# An antibody Fv against a Planctomycetota helix-turn-helix domain

The binder covers a surface with three parts: a polar helical face, a pair of strands bearing arginines and a tyrosine, and the short loop between those strands. The target is a helix-turn-helix domain protein from Planctomycetota.

Target sequence: MPKLSQYLTIKEAAEYLGVSQNTLRNWGRDQKIPMHRNPINGYRLFRKSDLDEILNATGQPVTAKYGTKPR

Starting Fv: VH: EVQLQQSGVELVRAGSSVKMSCKASGYTFTDDSINWVKQRPGQGLEWIGYNYPGDGDATYNEKFKGKTTLTVDKSSNTAYMQLRSLTSEDSAVYFCARVSEDPAIDGMDYWGQGTTLTVSS VL: DIQMTQIPSSLSASLGDRVSISCRASQDIEGDVNWYQQKPDGTIKLLIYFNKFLQSGVPSRFSGSGSGTDYSLTISNLEQEDIATYFCQQDFTTALTFGGGTKLEIK

The predicted pose of the binder on its target:
């Protein structure tokens, strides 16, 4: 069972990825990243390993621009 | 306490435009989104779109994309909705509502009192 | 867009009753349903988010349940202040949609 310490709030996850909270929520609703809920209070959570997977894909040699504005 | 105070009743002519306001207080305006919802008399609720003041972006229901413009003024903690090319079908009560992003519950947890728009010919 | 079908459209019940309102989504929404109350004066408030979590200040006689496409709001021990119209709403996709509403009357 994953520990809650392996999860981030939307604010923490957005900071970790360098995107806006709005961008991250829309990615979750577009099923580009799994979204989770704290079972006690229903707050939205993101698993750090899923965020790391996004960062690893960004590290591939592609034409990526740091600071692309979130929509 | 979170409050959303909406502008007053609007009576406008068909073909014109109107801009209504939603002033937020009791929270950090840039942390959360402001959604807009339409309710025609005797009908249900219809989502128009939202602003996220933190990045200034708007997201629209496709049905309203050519009809509405959603903006924010961070200096006054106020969200605005402009409706253009008004017809009788635009006569409705319009609500603004907050969605909390931290903590993110995703529900519209606080609502304005509504602005009644009547479009006359 | 996800269609939210809400039944019944109106409901009449007595004080102290237990009533349930149904909401069906046109696809699996994985519990991403919220419930709202609109009082007769037009004011709206959130009752329940993510299917089963009560918003702060909402009496525990309100509860949500369901999964997949089928969800319900239950009001136990009905009180006079519960006269209102109730709406379900999905936020599974960015294109938010509401149910048609259920008008509750106390007889």
């Amino acid at each position: 069972m994953p520990k809650l310490s392996q999860y981030l709030t939307i604010k923490e996850a957005a900071e970790y990825l360098g995107v806006s909270q709005n961008t991250l929520r829309n990615w979750g609703r577009d099923q580009k990243i799994p979204m989770h809920r704290n079972p006690i209070n229903g707050y939205r959570l993101f698993r750090k390993s899923d965020l790391d997977e996004i960062l690893n894909a960004t590290g591939q040699p592609v034409t990526a621009k740091y600071g692309t504005k979130p929509r | 306490e979170v409050q959303l105070q909406q502008s007053g009743v609007e009576l406008v002519r068909a073909g014109s435009s109107v801009k209504m306001s939603c002033k937020a207080s009791g929270y950090t305006f840039t942390d959360d989104s402001i959604n807009w919802v339409k309710q025609r008399p005797g009908q249900g609720l219809e989502w128009i779109g939202y602003n996220y003041p933190g990045d200034g972006d708007a997201t629209y229901n496709e049905k309203f994309k050519g009809k509405t413009t959603l903006t924010v003024d961070k200096s006054s903690n106020t969200a605005y909705m402009q409706l253009r090319s008004l017809t009788s079908e635009d006569s409705a009560v319009y609500f603004c509502a907050r969605v909390s992003e931290d903590p993110a519950i995703d529900g519209m947890d606080y609502w304005g009192q509504g602005t009644t728009l009547t479009v006359s010919s | 867009d996800i269609q939210m079908t809400q039944i019944p459209s109106s409901l009449s019940a007595s004080l102290g009753d237990r009533v349930s309102i149904s909401c069906r989504a046109s696809q699996d929404i994985e519990g991403d349903v919220n419930w709202y109350q609109q009082k007769p004066d037009g004011t709206i408030k959130l009752l329940i988010y993510f299917n089963k979590f009560l918003q702060s200040g909402v009496p525990s006689r309100f509860s949500g349940s369901g999964s997949g496409t089928d969800y319900s709001l239950t009001i136990s021990n009905l009180e006079q202040e519960d006269i209102a119209t109730y709406f379900c709403q999905q936020d599974f996709t960015t294109a938010l949609t509401f149910g048609g509403g259920t008008k509750l009357e106390i007889k």

All structures and binding outcomes here come from computation, and none has been measured. Binder residues are marked HC (heavy chain) or LC (light chain) and numbered sequentially along each chain. Residues without a chain label belong to the target.

In the starting model, CDR-H2 meets S20, N22 and N26 at the helical face. CDR-H3 reaches from I10, K11 and R25 to the strand residues R37, Y43 and R44. The light chain touches R29, R37 and R44 and covers the loop from P39 to G42. Each variant is built on and compared with the reference, the best design so far, which is initially the starting Fv.

## 1. CDR-L2 and CDR-L3

LC F50->G, LC F53->V and LC T94->F together are predicted to bind far worse. In the reference, LC F50 rests against R37 and LC F53 covers P39 through G42, while LC T94 only grazes the target. The variant has no reliable modelled pose. Removing both CDR-L2 rings plausibly strips away useful packing, although the new bulk in CDR-L3 could also contribute.

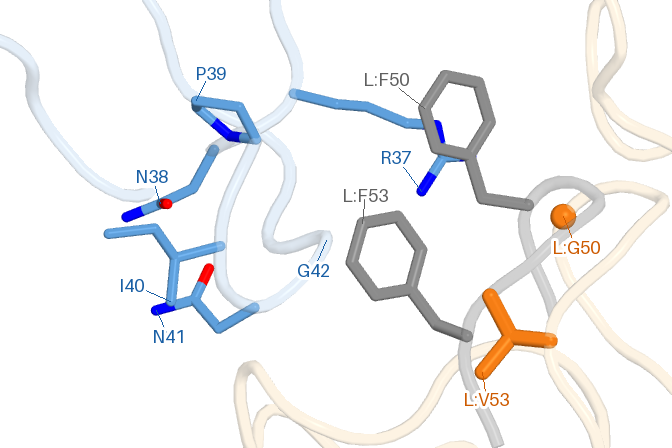
LC F53->V and LC F50->G beside target R37 through G42, with old side chains gray, new ones orange and target residues blue. Throughout, dashed lines are the polar contacts of just the one model drawn; a bond that most other predictions lack is treated as absent in the text.

## 2. CDR-H1

With HC D31->L, predicted affinity is lower. The aspartate sits at the rim, just brushing Q21, and the leucine variant cannot be placed with confidence. So faint a contact does not explain the loss, though an acid may suit the edge of this basic surface better than a hydrophobic group does.

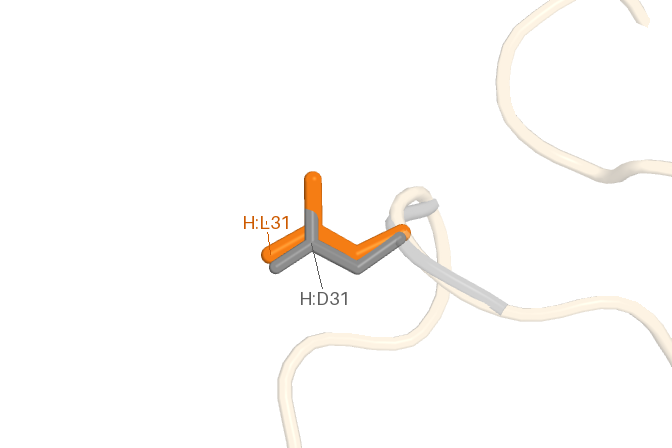
HC D31->L laid onto the reference pose, with no target residue near enough to draw.

## 3. CDR-H3, the light framework and CDR-L3

The variant with HC A104->Q, LC Y49->F and LC F92->M scores below the reference. HC A104 packs against I10 and R44 and forms a backbone-to-backbone hydrogen bond with R44. LC Y49 bonds to the N41 backbone, while LC F92 is peripheral. Glutamine may crowd the alanine's site, and phenylalanine lacks tyrosine's hydrogen-bonding hydroxyl. The new pose is uncertain, and neither explanation is tested alone.

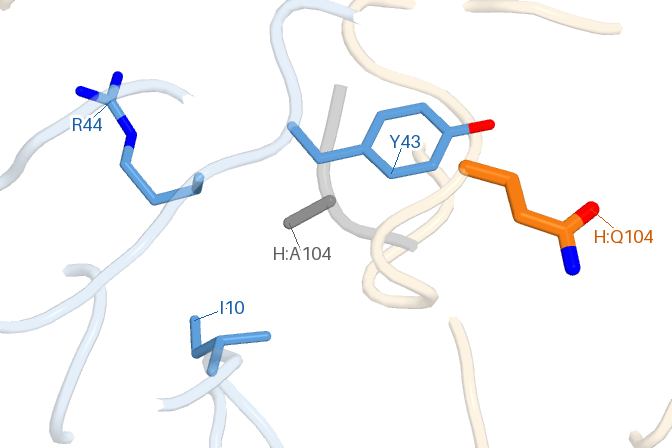
HC A104->Q laid onto the reference pose, near target I10, Y43 and R44.

## 4. CDR-H3, CDR-L1 and CDR-L3

Combining HC P103->G, LC D32->I and LC L96->P is predicted to impair binding. HC P103 lies against Y43, LC D32 forms salt bridges with R37 and R44, and LC L96 hardly reaches R29. No dependable pose emerges. Isoleucine cannot pair with the arginines, and exchanging prolines in and out may reshape both CDR3 loops, so several causes are possible.

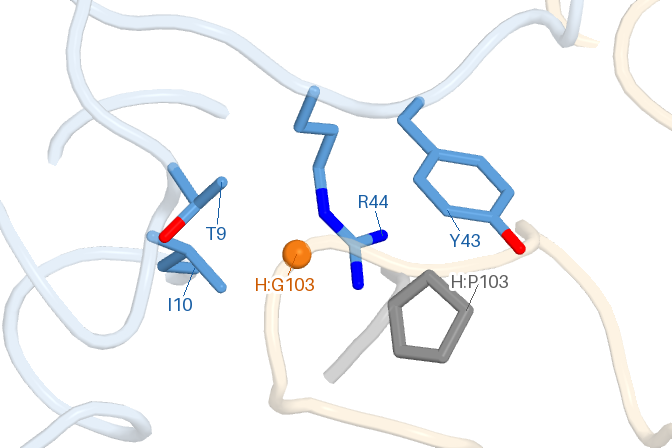
HC P103->G with target T9, I10, Y43 and R44.

## 5. CDR-H2 and CDR-L3

HC Y52->G, LC D91->N and LC T93->S leave predicted affinity about unchanged. Glycine gives up the tyrosine's packing on N22. LC N91 hydrogen-bonds to R29, where the aspartate bonded through its backbone, and LC S93 remains marginal.

Elsewhere, HC P53 gains packing on Q21 and HC T59 bonds to N22, while HC D55 loses S20 and HC A104 loses I10. These shifts may roughly cancel. The starting Fv remains the reference.

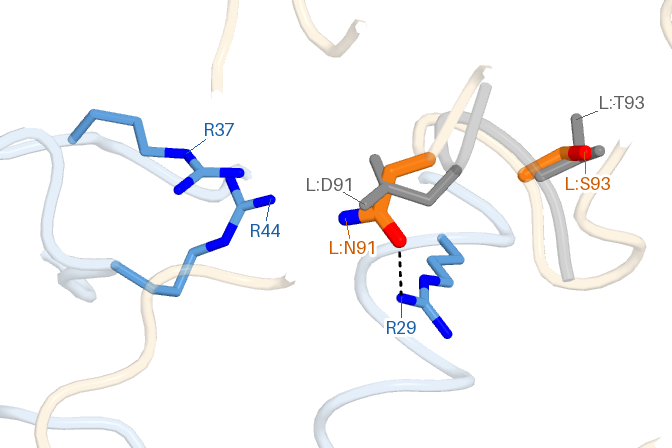
LC D91->N and LC T93->S with target R29, R37 and R44.

## 6. CDR-H3, CDR-L1 and CDR-L3

The modelled interaction gets weaker with HC P103->K, LC D32->E and LC T94->P. Lysine replaces the proline that packs on Y43 and brings positive charge toward an already basic surface. Glutamate keeps the charge that pairs with R37 and R44, while the new proline may constrain CDR-L3. Without a trustworthy pose or separate tests, the loss cannot be assigned to one replacement.

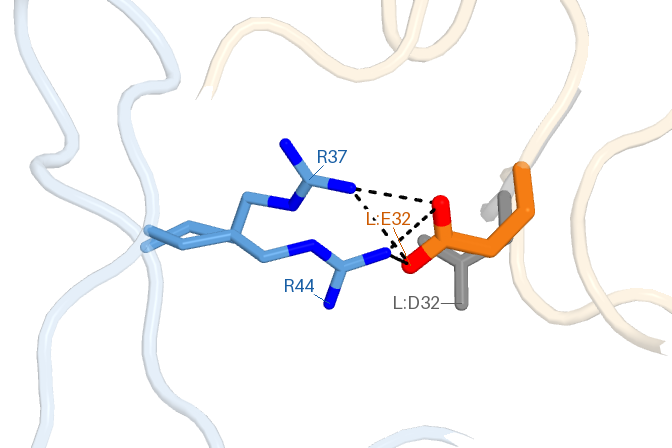
LC D32->E with target R37 and R44.

## 7. CDR-L2

LC F53->W is predicted to bind worse. Phenylalanine lies across P39, I40, N41 and G42, whereas the tryptophan variant has no well-defined pose. Along with variant 1, which includes the smaller valine, this suggests that the loop suits phenylalanine's particular size and shape.

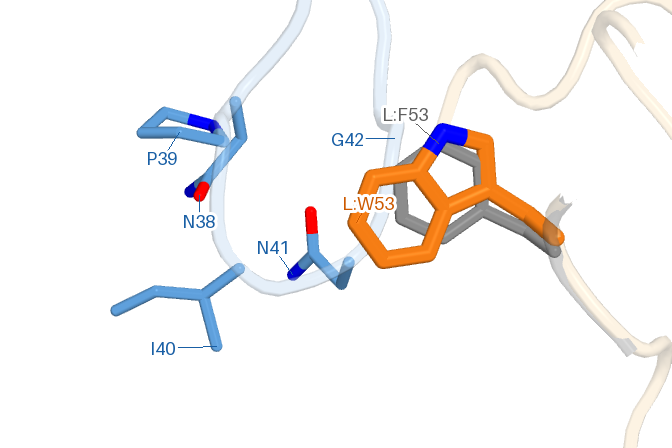
LC F53->W beside the target segment from N38 to G42.

## 8. CDR-H3

Lengthening an acid through HC D106->E lowers predicted affinity. The aspartate forms salt bridges with R37 and R44, and the model cannot settle on a pose for the glutamate variant. Since charge is preserved, geometry is the likely cause: an extra methylene may push the carboxylate out of position among the arginines.

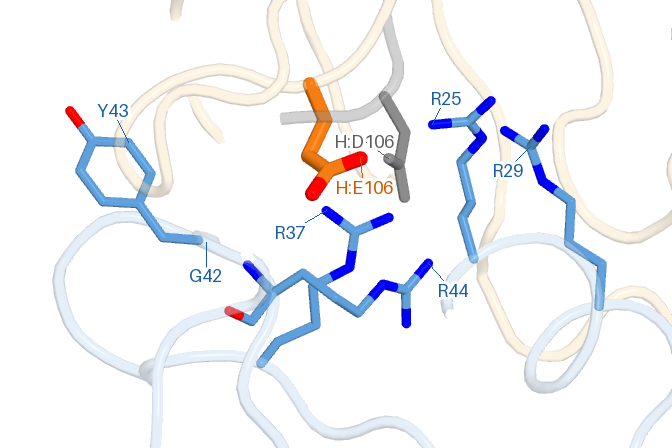
HC D106->E laid onto the reference pose, with target residues including R25, R29, R37 and R44.

## 9. CDR-L1

On its own, LC D32->E is predicted to improve binding greatly. Glutamate keeps the salt bridges to R37 and R44, and the contact changes appear in the heavy chain. HC D55 and HC D57 gain hydrogen bonds to N22, and HC E101 gains one to Q21 while losing its salt bridge to R25. HC A104 loses its I10 packing and its backbone bond to R44.

The longer acid may let the Fv sit better against the helical face while still holding the arginines. The result also suggests that the loss in variant 6 stems from the accompanying replacements. This variant becomes the reference, and LC E32 is carried forward.

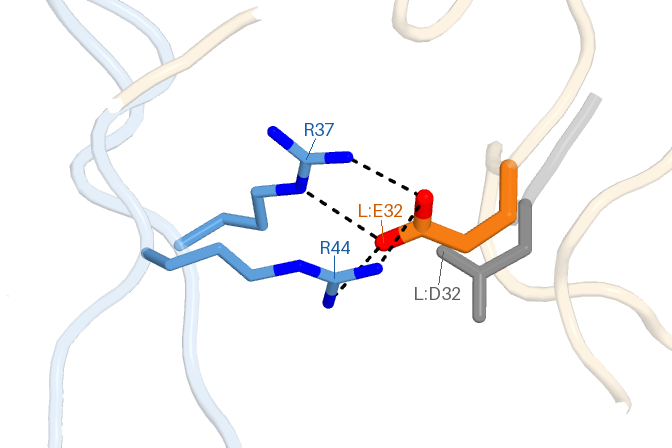
LC D32->E next to target R37 and R44.

## 10. CDR-H2 and CDR-L3

HC Y52->F, HC D55->E and LC D91->N together score far below the new reference. HC F52 still packs on N22, but HC E55 holds S20 without the aspartate's bond to N22. LC N91 keeps a backbone bond to R29 and loses the salt bridge that LC D91 makes in this reference.

The bonds from HC D57 to N22 and HC E101 to Q21 also disappear, as does the HC D106 salt bridge to R37. A loosened polar network is a plausible cause, though no single replacement is isolated.

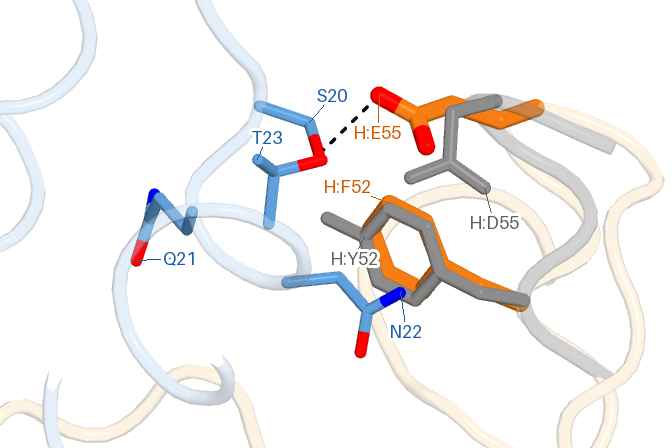
HC D55->E and HC Y52->F with target S20, Q21, N22 and T23.

## 11. CDR-H2, CDR-H3 and CDR-L3

Predicted affinity falls with HC D57->L, HC E101->M and LC F92->Y. Leucine cannot keep the aspartate's hydrogen bond to N22. Methionine trades the bond to Q21 for broader packing across Q21, N22 and R25, and LC Y92 adds a hydrogen bond to Q31. HC A104 loses contacts with R37 and G42. The gains apparently fail to offset the losses.

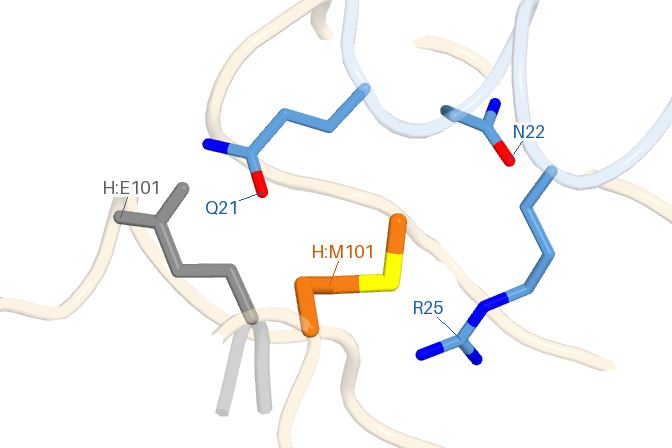
HC E101->M with target Q21, N22 and R25.

## 12. CDR-H2, CDR-H3 and CDR-L3

The modelled interaction gets much weaker with HC D55->E, HC E101->F and LC L96->V. HC F101 gives up the bond to Q21 but spreads over I10, Q21, N22 and R25. LC V96 loses the leucine's faint contact with R29.

As in variant 10, HC E55 keeps S20 while both it and HC D57 lose N22. That recurrence suggests glutamate is too long for this site, although it is never tested alone.

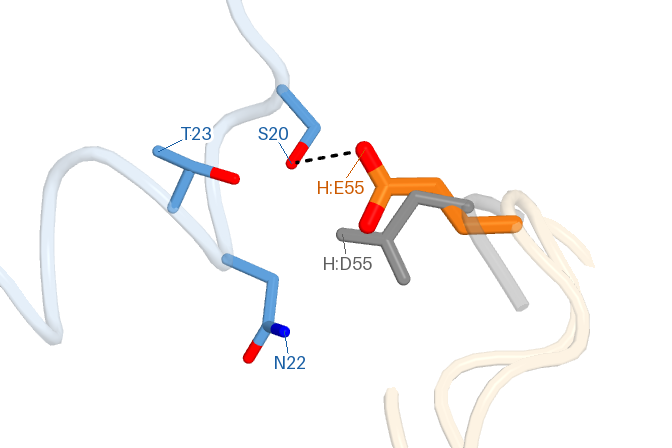
HC D55->E with target S20, N22 and T23.

## 13. CDR-L3

LC D91->N alone is predicted to impair binding. The neutral amide keeps the backbone bond to R29 but cannot form the salt bridge. Across the interface, HC D55 and HC D57 release N22, and HC E101 switches from its Q21 hydrogen bond to a salt bridge with R25. HC Y52 gains contacts with Q21.

In this background, the charge at LC 91 may help hold the pose that favors the N22 bonds. Variant 5 contains the same replacement without a net loss, so its cost seems to depend on context.

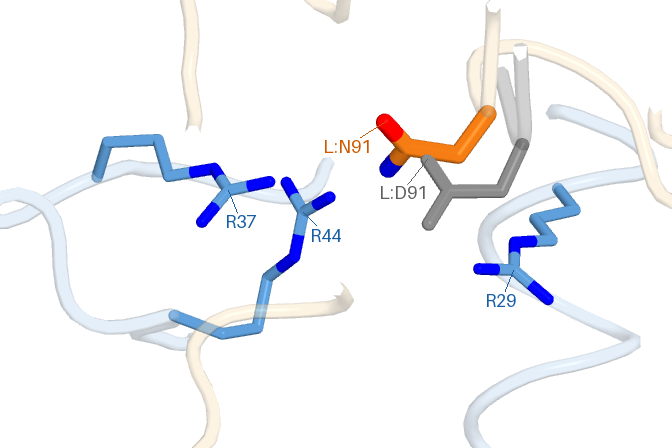
LC D91->N with target R29, R37 and R44.

## 14. CDR-H2 and CDR-H3

The variant carrying HC Y50->D, HC P103->S and HC D106->N is predicted to bind much worse. HC D50 finds a salt bridge with R25 but loses the tyrosine's hydrogen bonds to N22 and N26. HC S103 packs on T9 and Y43 without the proline's backbone bond to R44.

In the reference, HC D106 pairs with R25, R29, R37 and R44, whereas asparagine contacts only R44. HC D55 also loses N22. Neutralizing such a central acid is probably costly, though the other replacements may share responsibility.

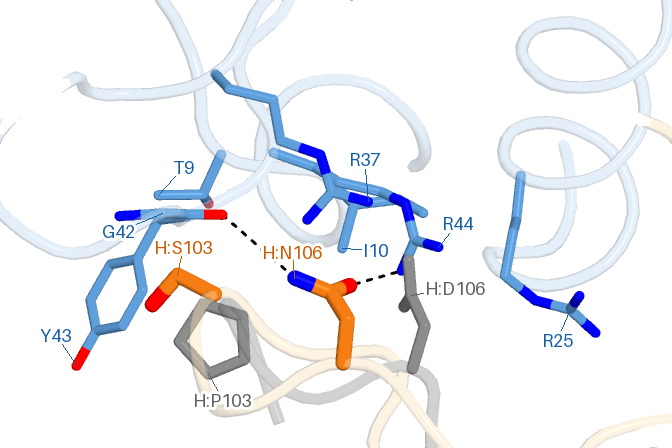
HC D106->N and HC P103->S with target residues including T9, R25, R37, Y43 and R44.

## 15. CDR-H2, CDR-H3 and CDR-L3

HC Y52->F, HC E101->F and LC D91->N together score above the reference. HC F52 extends the packing on N22 to S20 and Q21, while HC F101 exchanges the Q21 hydrogen bond for packing across I10, Q21 and R25. LC N91 replaces the R29 salt bridge with a hydrogen bond and keeps its backbone bond. HC D31 and HC D102 gain salt bridges to K11, although HC P103 and HC A104 lose backbone bonds to R44 and R37, respectively.

Each replacement has appeared in a variant with lower predicted affinity, so the gain belongs to the combination. Unlike variants 10 and 12, this one retains HC D55, and the N22 bonds survive. The rings may help by covering the flat amide and aliphatic surfaces around Q21 while that network holds. All three replacements enter the reference.

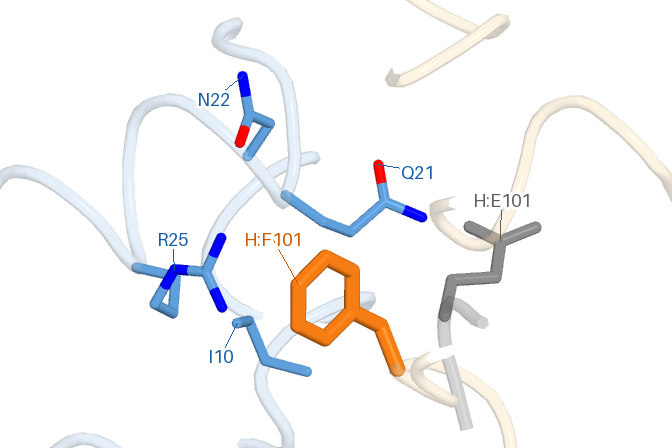
HC E101->F with target I10, Q21, N22 and R25.

## 16. CDR-L3

LC F92->L scores about level with the reference. Both side chains only skim R29, which fits a peripheral position with little need for a ring. The replacement is not carried forward.

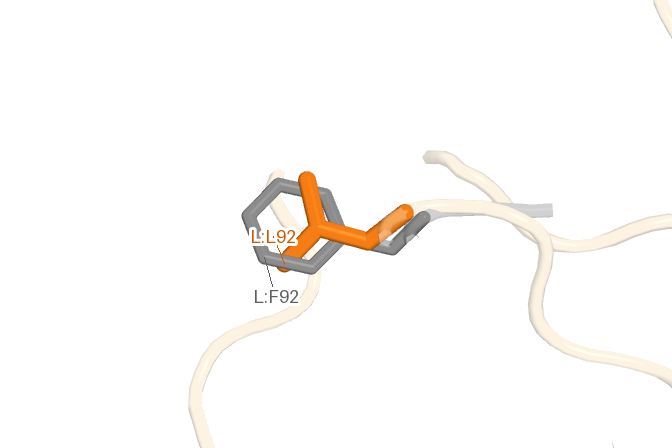
LC F92->L, with no target residue close enough to show.

## The best design and what the predictions favor

Variant 15 is the best overall, with a confidently modelled interface and predicted affinity far above that of the starting Fv. It carries HC Y52->F, HC E101->F, LC D32->E and LC D91->N.

Final Fv: VH: EVQLQQSGVELVRAGSSVKMSCKASGYTFTDDSINWVKQRPGQGLEWIGYNFPGDGDATYNEKFKGKTTLTVDKSSNTAYMQLRSLTSEDSAVYFCARVSFDPAIDGMDYWGQGTTLTVSS VL: DIQMTQIPSSLSASLGDRVSISCRASQDIEGEVNWYQQKPDGTIKLLIYFNKFLQSGVPSRFSGSGSGTDYSLTISNLEQEDIATYFCQQNFTTALTFGGGTKLEIK

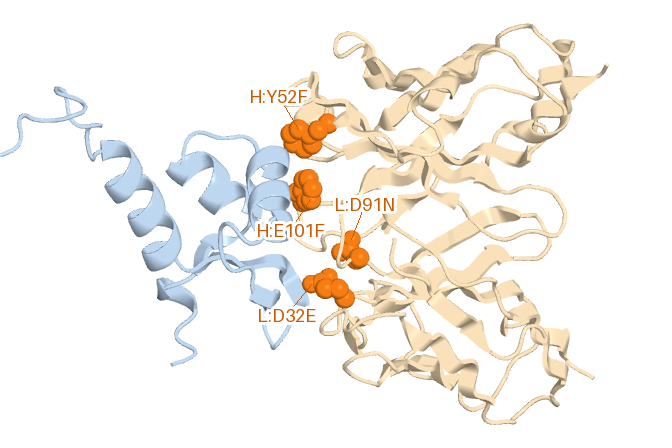
The final complex, with the target pale blue, the binder pale orange and side chains that differ from the start as orange spheres.

The predictions favor acids of the right length against the target's arginines. Glutamate at LC 32 reaches R37 and R44, while aspartate at HC 106 pairs with R25 and R44. These preferences rest on single replacements and point in opposite directions, so the two acids are not interchangeable. HC D31 and HC D102 complement K11 in the final model.

At the helical face, the models favor hydrogen bonds to N22 from HC Y50, HC D55 and HC D57, flanked by phenylalanines at HC 52 and HC 101. Those rings are supported only in combination with LC N91, which bonds to R29. At the strands and loop, the favored design keeps compact HC P103 and HC A104 against Y43, LC F50 against R37, and LC Y49 and LC F53 over the loop.

The predictions argue against tryptophan at LC 53, leucine at HC 31, glutamate at HC 106, and asparagine at LC 91 introduced alone. Evidence from combined replacements also discourages lengthening HC D55, neutralizing HC D106 and removing the CDR-L2 rings. Added packing is favored when the N22 hydrogen bonds and the central salt bridges stay in place.